The starting design is a 122-residue nanobody modelled against an anti-anti-sigma factor from Marinobacter. It lies across a mostly helical face of the target, using all three CDR loops and part of its framework. All structures and binding effects described here are computed predictions, not measurements.

Target sequence: MNSVADFDNDTGCLSFRGELTIYEANAASEHLCQAFASGGLRSVDLGGVTELDTAGLQILLLARRLEVSGSQTVALVNHSEAVREVFELAELEGQP

Starting design: QVQLVESGGGLVQAGGSLRLSCAASGSDFEIYLAGWYRQAPGKQRELVAVIMSATTEAYADSVEGRSTISSDNAKNTVYLQLSSLKPEDTAVYYCNAIPISIRNPLDADKYWGQGTQVTVSS

The predicted pose of the binder on its target:
Amino acid sequence: MNSVADFDNDTGCLSFRGELTIYEANAASEHLCQAFASGGLRSVDLGGVTELDTAGLQILLLARRLEVSGSQTVALVNHSEAVREVFELAELEGQP
Amino acid sequence: QVQLVESGGGLVQAGGSLRLSCAASGSDFEIYLAGWYRQAPGKQRELVAVIMSATTEAYADSVEGRSTISSDNAKNTVYLQLSSLKPEDTAVYYCNAIPISIRNPLDADKYWGQGTQVTVSS
Repeated sequence: MNSVADFDNDTGCLSFRGELTIYEANAASEHLCQAFASGGLRSVDLGGVTELDTAGLQILLLARRLEVSGSQTVALVNHSEAVREVFELAELEGQP
Repeated sequence: QVQLVESGGGLVQAGGSLRLSCAASGSDFEIYLAGWYRQAPGKQRELVAVIMSATTEAYADSVEGRSTISSDNAKNTVYLQLSSLKPEDTAVYYCNAIPISIRNPLDADKYWGQGTQVTVSS
């Protein structure tokens, strides 16, 4: 079974792996919402993401806007080369 | 600009039910993330439930089994049905939404409502 995401309750890190595209969007959204609703979500690790399309990017942009307890937001970390390339094209680095 | 208006709060006895509504004004929305949060006196605001793409929802442990989040895209409205209410559910309930524009789906701002008070008496 290829898992698109795993959530580590000890660290609060949700790790996406493989392709994060329209074909995986429903599963990725479910993992994100469940991790977020747990109250323990702190970060999303993108080091294992090998391909990202517009649907995947939209999920990540929404994740970055989630507010955890006390106005803390979810951090996107460990951008893979594939993810970094897409963010640079969208000019999202350094955007407020 | 998008504005969110919560309604449906009020005073209810323990064991009762309420349906909270969050109406988003605007047009050209297709898909958005929405959530319900609550803040009791002296506590931090906490998540109650979240819905993404109108069909994918999740709940905080404290309300699982006692709440349902749903949406009505035709009305641009998100609902939170609360049941089996307890005094511990007393709080101001806020909705949060990120409407996604059809014309520019990568340019989405986060919006908060003003809140609606829920008070559960024993």

Numbering runs sequentially along each chain, not by an antibody scheme. The binder's CDR2 residues Val50, Met52, Thr56 and Ala58 gather around target Cys33. Leu33 in CDR1 joins Ile98 and Ile100 in CDR3 against target Leu62, while binder Leu106 reaches target Leu57 and Leu61. Binder Ala108 and Lys110 hydrogen-bond to target Arg65, and the framework meets target Phe36 and Glu67. Each new design is built from, and compared with, the best so far, called the parent sequence.

With Leu33→Tyr + Ala58→Thr + Ile98→Trp + Ile100→Val, predicted affinity sinks below that of the parent sequence. Three of the replaced side chains share target Leu62, and two of those become large aromatics, which may crowd it. No reliable binding arrangement emerges, however, and the four effects cannot be separated.

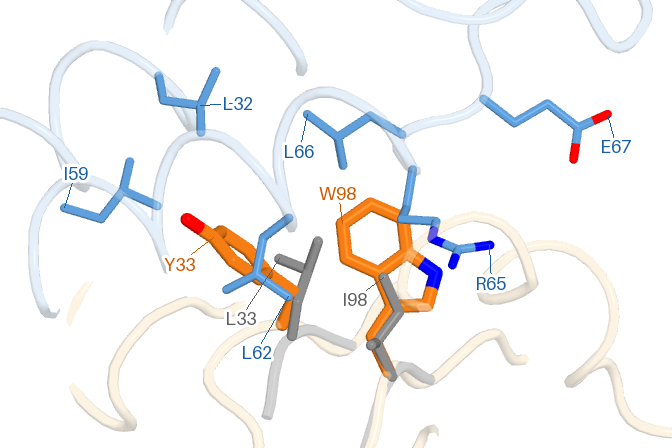
Ile98→Trp and Leu33→Tyr are overlaid on the parent's pose near target Leu62, Arg65 and Leu66, with old side chains gray, new ones orange and target residues blue. Only one of the repeated predictions is pictured each time, with dashes for its possible hydrogen bonds; the description keeps to bonds found in a majority of the models.

The next design is Thr56→Ile, and the computed verdict is that it destabilizes binding. Threonine rests against target Ser29, Glu30 and Cys33. Isoleucine removes a hydroxyl beside this partly polar patch, but its placement is too uncertain to explain the loss.

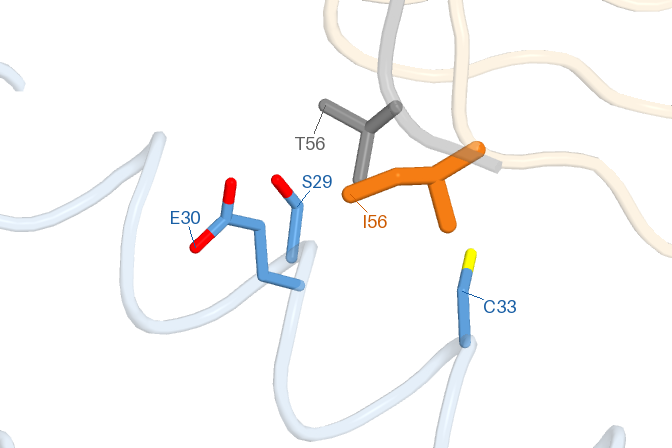
Thr56→Ile is shown beside target Ser29, Glu30 and Cys33.

In the model, Leu33→Phe + Ala58→Ser + Pro105→Phe + Leu106→Lys looks like a worse binder than the parent sequence. Its contacts cannot be trusted, but one plausible cost is putting a charged lysine where binder Leu106 meets two target leucines, Leu57 and Leu61.

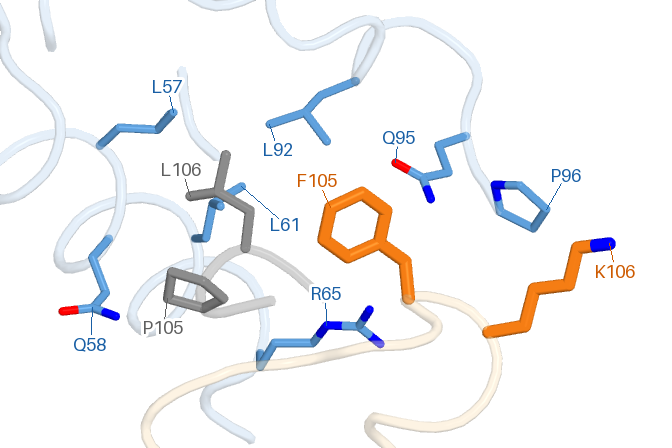
Pro105→Phe and Leu106→Lys are overlaid on the parent's pose near target Leu57, Gln58 and Leu61.

Given Ala58→Trp + Ile100→Leu, the nanobody is expected to bind less strongly. The small alanine sits against target Cys33 and Gln34, where tryptophan may not fit, and leucine could reshape the contact with target Gln58 and Leu62. Without a dependable structure, both ideas remain guesses.

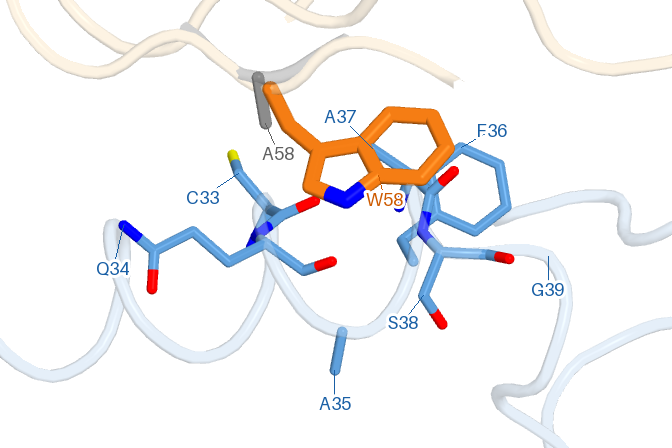
Ala58→Trp is overlaid on the parent's pose near target Cys33, Gln34 and Ala37.

Set against the parent sequence, Ala108→Pro is predicted to bind far better. Proline keeps alanine's backbone hydrogen bond to target Arg65 and adds nonpolar contact with target Leu61 and Leu62. Next door, binder Asp107 gains a salt bridge to that arginine. The ring probably fills hydrophobic space and may steady the loop, apparently outweighing losses that include hydrogen bonds from binder Gln44 and Lys110. This design becomes the parent sequence.

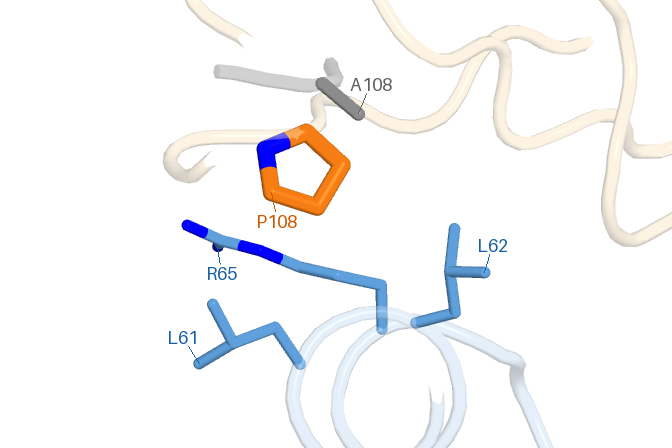
Ala108→Pro is shown with target Leu61, Leu62 and Arg65.

For Val50→Tyr + Met52→Val + Thr56→Glu + Tyr59→Phe, computed binding strength shrinks sharply, and the model cannot settle on a complex. Tyrosine may be too large for valine's place against target Cys33, while the new glutamate could repel target Glu30.

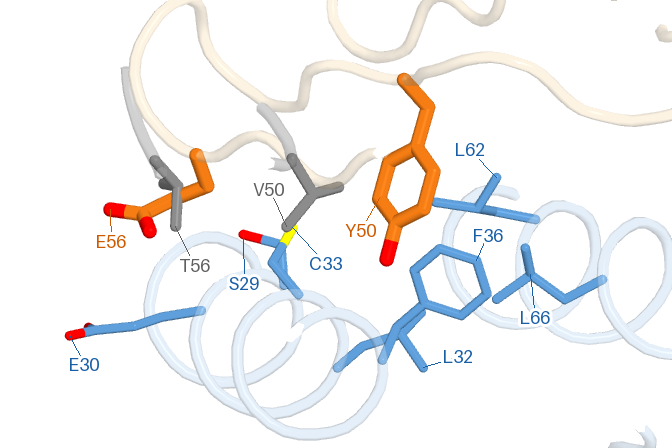
Thr56→Glu and Val50→Tyr are shown near target Glu30, Cys33 and Phe36.

The modelled affinity of Gly35→Glu + Tyr59→Leu falls far below the parent's. Binder Gly35 only grazes target Leu66, as Tyr59 does target Ala37, so there is little contact to lose. The new geometry is uncertain, but burying a charge near target Phe36 and Leu66 could be costly.

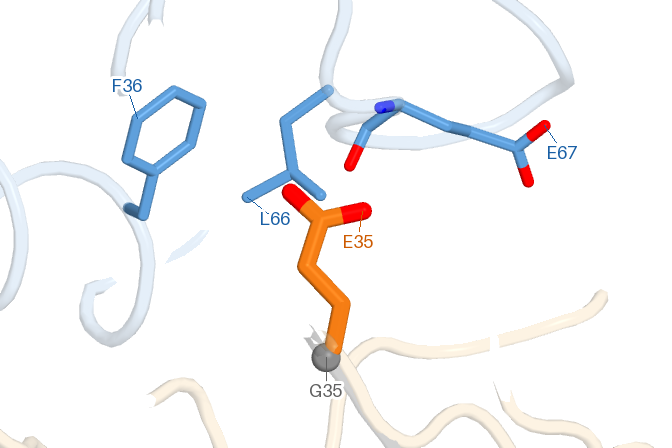
Gly35→Glu is overlaid on the parent's pose near target Phe36, Leu66 and Glu67.

For Pro99→Thr, the predicted verdict is neutral for binding. Neither residue keeps a consistent hold on the target, and small shifts elsewhere seem to cancel: binder Val50 picks up target Phe36, for example, while binder Ile100 and Pro108 let go of target Leu62. The change is not kept.

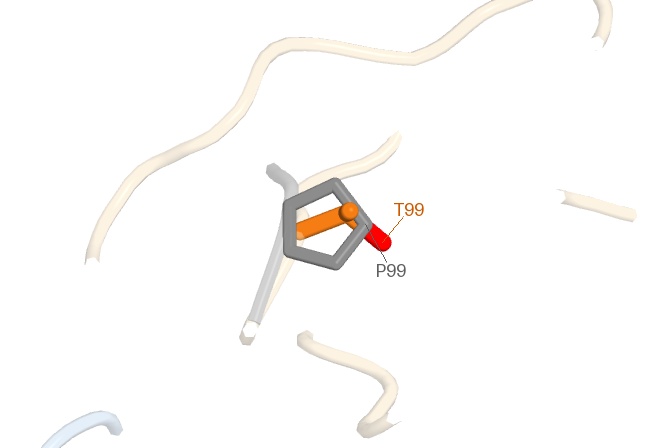
Pro99→Thr is shown with no target residue close enough to draw.

Leu106→Ile looks like a weaker binder in the prediction. Leucine nestles against target Leu57, Leu61 and Ala90, whereas isoleucine meets target Leu92 instead, and binder Pro108 loses target Leu61 and Leu62. Both side chains are hydrophobic and the same size, so shape is the likely issue: branching nearer the backbone may reposition this stretch of CDR3.

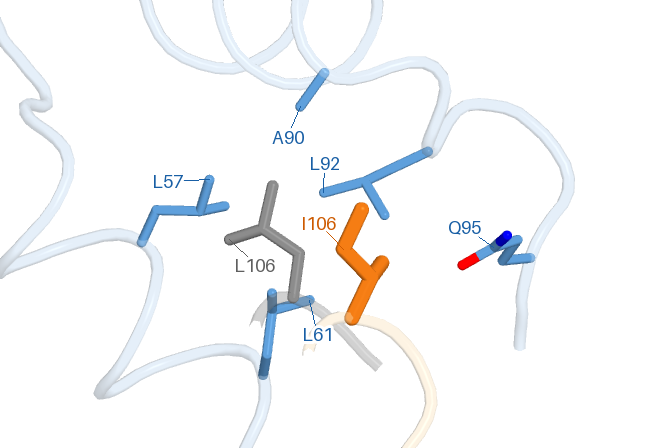
Leu106→Ile is shown among target Leu57, Leu61, Ala90 and Leu92.

If the binder takes Met52→Phe + Asn96→Asp, it is expected to bind much less strongly. A rigid ring replaces flexible methionine at target Ser29, and a negative charge appears near target Glu67. Either could hurt, and there is no trustworthy structure to help decide.

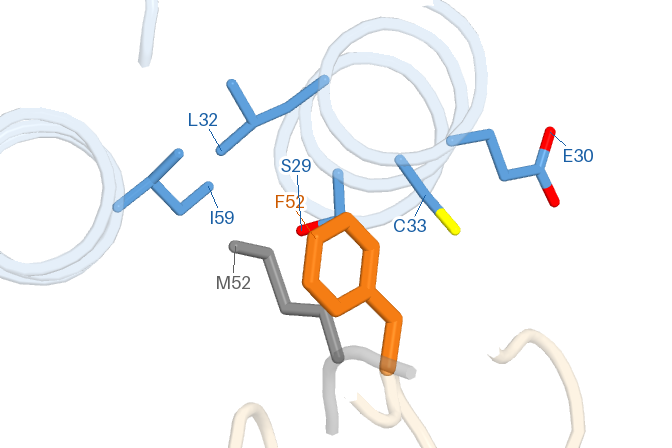
Met52→Phe is shown near target Ser29, Leu32 and Cys33.

Compared with the parent sequence, Val50→Lys + Met52→Leu + Asp107→Trp + Pro108→Glu has far worse computed binding. Its placement is unresolved, but tryptophan cannot keep aspartate's salt bridge to target Arg65. Charges also replace the nonpolar side chains facing target Cys33, Leu61 and Leu62, probably a poor match.

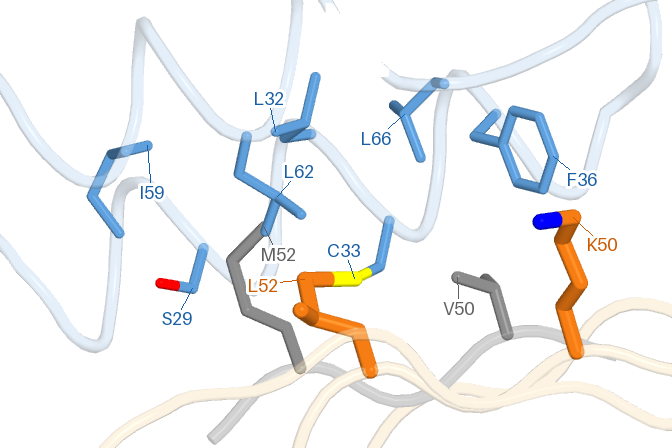
Met52→Leu and Val50→Lys are shown near target Ser29, Cys33 and Phe36.

With Gly35→Phe + Glu57→Met + Ala58→Phe + Pro108→Gln, predicted binding strength drops steeply, leaving no convincing complex. Suspects include another bulky ring in alanine's spot against target Cys33 and Gln34, and a polar amide where proline meets target Leu61 and Leu62.

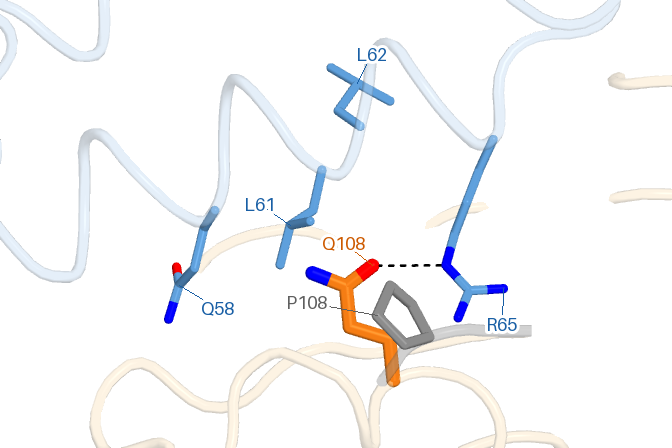
Pro108→Gln is shown with target Gln58, Leu61, Leu62 and Arg65.

The expected affinity of Met52→Ser + Lys110→Leu sinks far below the parent's. Serine has little of the reach that brings methionine to target Ser29, and leucine removes a charge at the rim, near target Arg65 and Thr73. The binding geometry is too doubtful to say which matters.

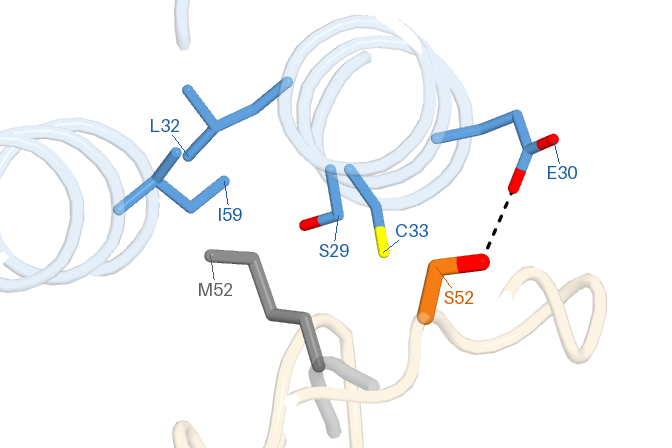
Met52→Ser is shown near target Ser29, Leu32 and Cys33.

Next comes Leu33→Tyr + Tyr59→Asn, computed to be destabilizing for binding. Binder Tyr33 retains target Leu62 and Leu66 and adds Phe36, while binder Asn59 still only brushes target Ala37. CDR2 trades partners, with Val50 moving from target Cys33 to Phe36, Met52 leaving target Ser29 and Ala58 losing target Gln34. The extra aromatic contact may come at the expense of CDR2's fit.

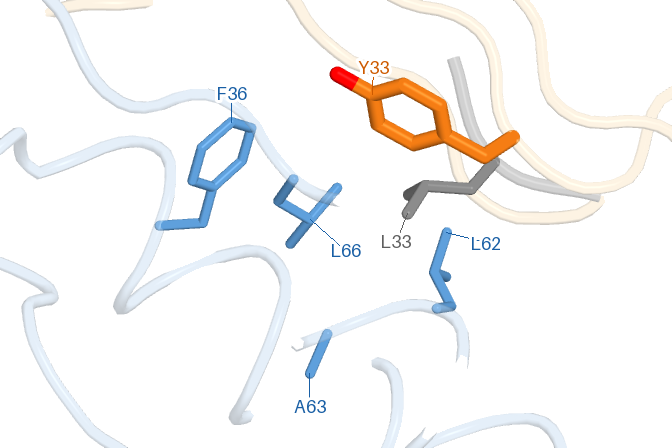
Leu33→Tyr is shown with target Phe36, Leu62 and Leu66.

As modelled, Asn96→Glu looks like a poorer binder than the parent sequence. Asparagine lightly touches target Leu66 and Glu67, whereas glutamate skims target Arg65. Binder Tyr37 gains target Phe36 but loses its hydrogen bond to the backbone of target Glu67. Repulsion from Glu67 is a reasonable inference, and would also fit the earlier aspartate at this position.

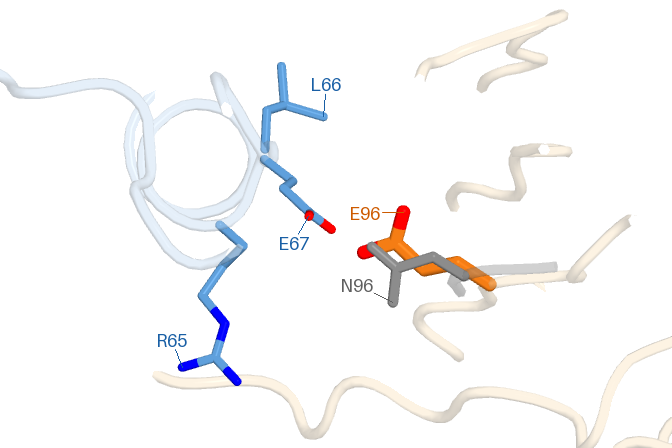
Asn96→Glu is shown near target Arg65, Leu66 and Glu67.

Given Leu33→Met + Gly35→Trp + Thr56→Ile + Asn96→Ala, the nanobody is predicted to bind more strongly. Methionine keeps target Leu62 and Leu66 and adds Phe36. Tryptophan, where there was no side chain, lies against target Phe36 and Leu66, so together they plausibly fill a hydrophobic gap. Alanine makes no lasting contact, and the salt bridge to target Glu67 passes from binder Arg45 to Lys110.

Isoleucine touches the same target residues as threonine did. Since it was unfavorable alone, it may be a passenger here or depend on its new neighbors. No single change can take the credit, and all four enter the parent sequence.

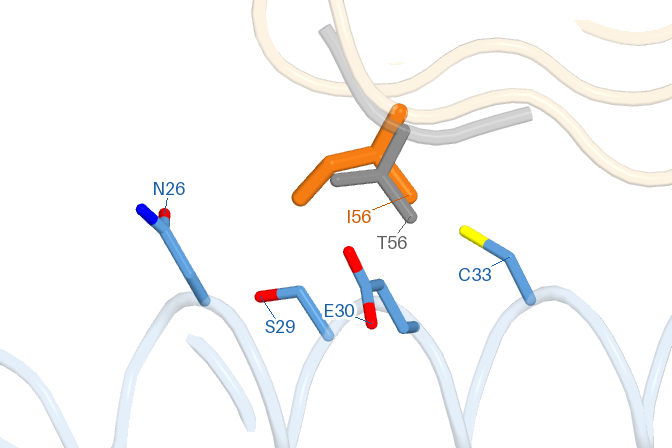
Thr56→Ile is shown with target Asn26, Ser29, Glu30 and Cys33.

Against this new parent sequence, Tyr32→Trp + Pro108→Met is judged better in computed binding. Tyrosine meets only target Leu62, while tryptophan also covers Gln58 and Ile59. Proline by now contacts just target Arg65; methionine preserves that backbone hydrogen bond and stretches across target Gln58, Leu61 and Leu62 too. Binder Pro105 gains a backbone hydrogen bond to target Gln58, though binder Asp107 loses its salt bridge. Broader coverage of this helix probably explains the gain, and both changes carry forward.

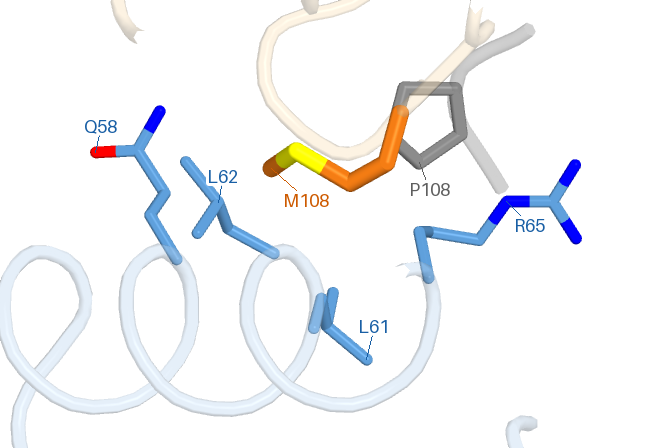
Pro108→Met is shown with target Gln58, Leu61, Leu62 and Arg65.

For Trp32→Ser + Trp35→Leu + Met108→Thr + Lys110→Tyr, modelled binding strength shrinks. Serine gives up target Gln58 and Ile59, leucine loses target Leu66, and threonine retains only the backbone hydrogen bond to target Arg65. Tyrosine leans on that arginine but forfeits lysine's hydrogen bond to it and the salt bridge to target Glu67. Thinner packing and lost polar links probably both contribute.

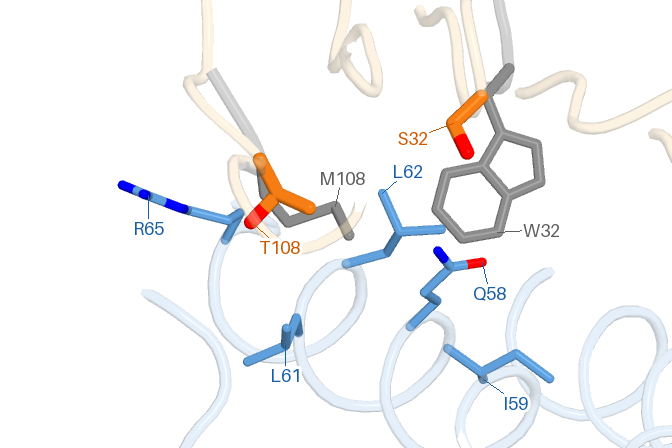
Met108→Thr and Trp32→Ser are shown near target Gln58, Ile59, Leu62 and Arg65.

With Ala96→Asn + Met108→Pro, predicted affinity falls far below the parent's. The nanobody shifts on the target, and neither restored residue holds a stable contact. Binder Trp32, Pro105 and Leu106 lose their links to target Ile59, Gln58 and Leu57, respectively. Proline helped in the starting design, so its value may depend on its surroundings, although asparagine could share the blame.

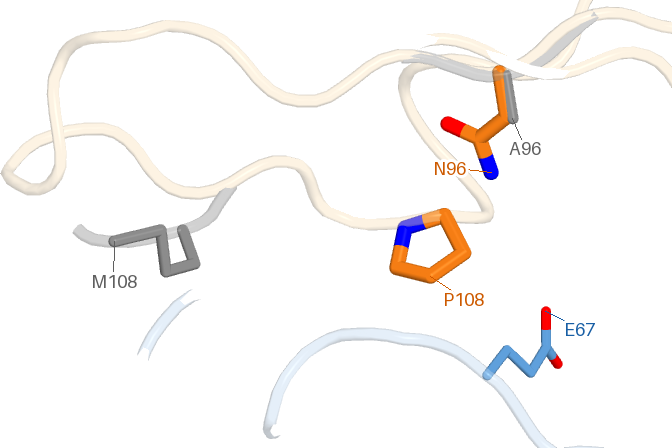
Met108→Pro and Ala96→Asn are shown with target Glu67, with the parent binder overlaid on the new pose.

The best design overall carries Tyr32→Trp + Leu33→Met + Gly35→Trp + Thr56→Ile + Asn96→Ala + Ala108→Met. It is predicted to bind far better than the starting design, and its interface is modelled with confidence.

Final sequence: QVQLVESGGGLVQAGGSLRLSCAASGSDFEIWMAWWYRQAPGKQRELVAVIMSATIEAYADSVEGRSTISSDNAKNTVYLQLSSLKPEDTAVYYCAAIPISIRNPLDMDKYWGQGTQVTVSS

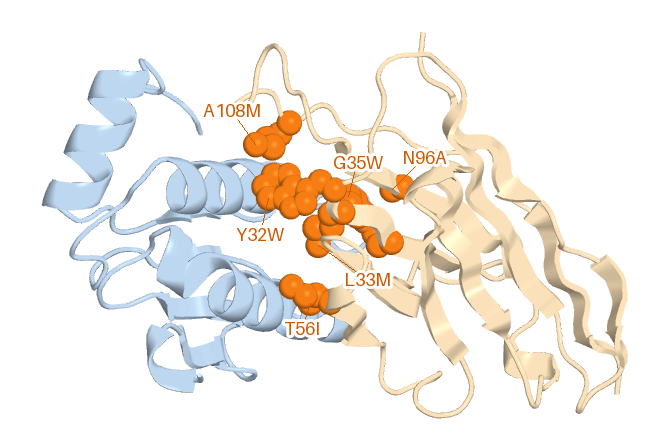
The whole final complex shows the target in pale blue and the binder in pale orange, with side chains that differ from the start as orange spheres.

The predictions favor broad hydrophobic coverage of target Phe36, Leu61, Leu62 and Leu66. On the binder, that means large aromatics at 32 and 35, flexible methionines at 33 and 108, and leucine rather than isoleucine at 106. Polar links border this core: backbone hydrogen bonds from binder 105 and 108 to target Gln58 and Arg65, and a lysine at 110 paired with target Glu67. Around target Cys33, the favored CDR2 keeps compact Val50 and Ala58 alongside Met52.

The predictions argue against acids at binder positions 35 and 96, charges at 50, 106 and 108, bulky rings at 50 and 58, and trimming the large side chains that cover the core. Most of these warnings come from combined changes, so they are leads to test singly, in the sequence where they will be used.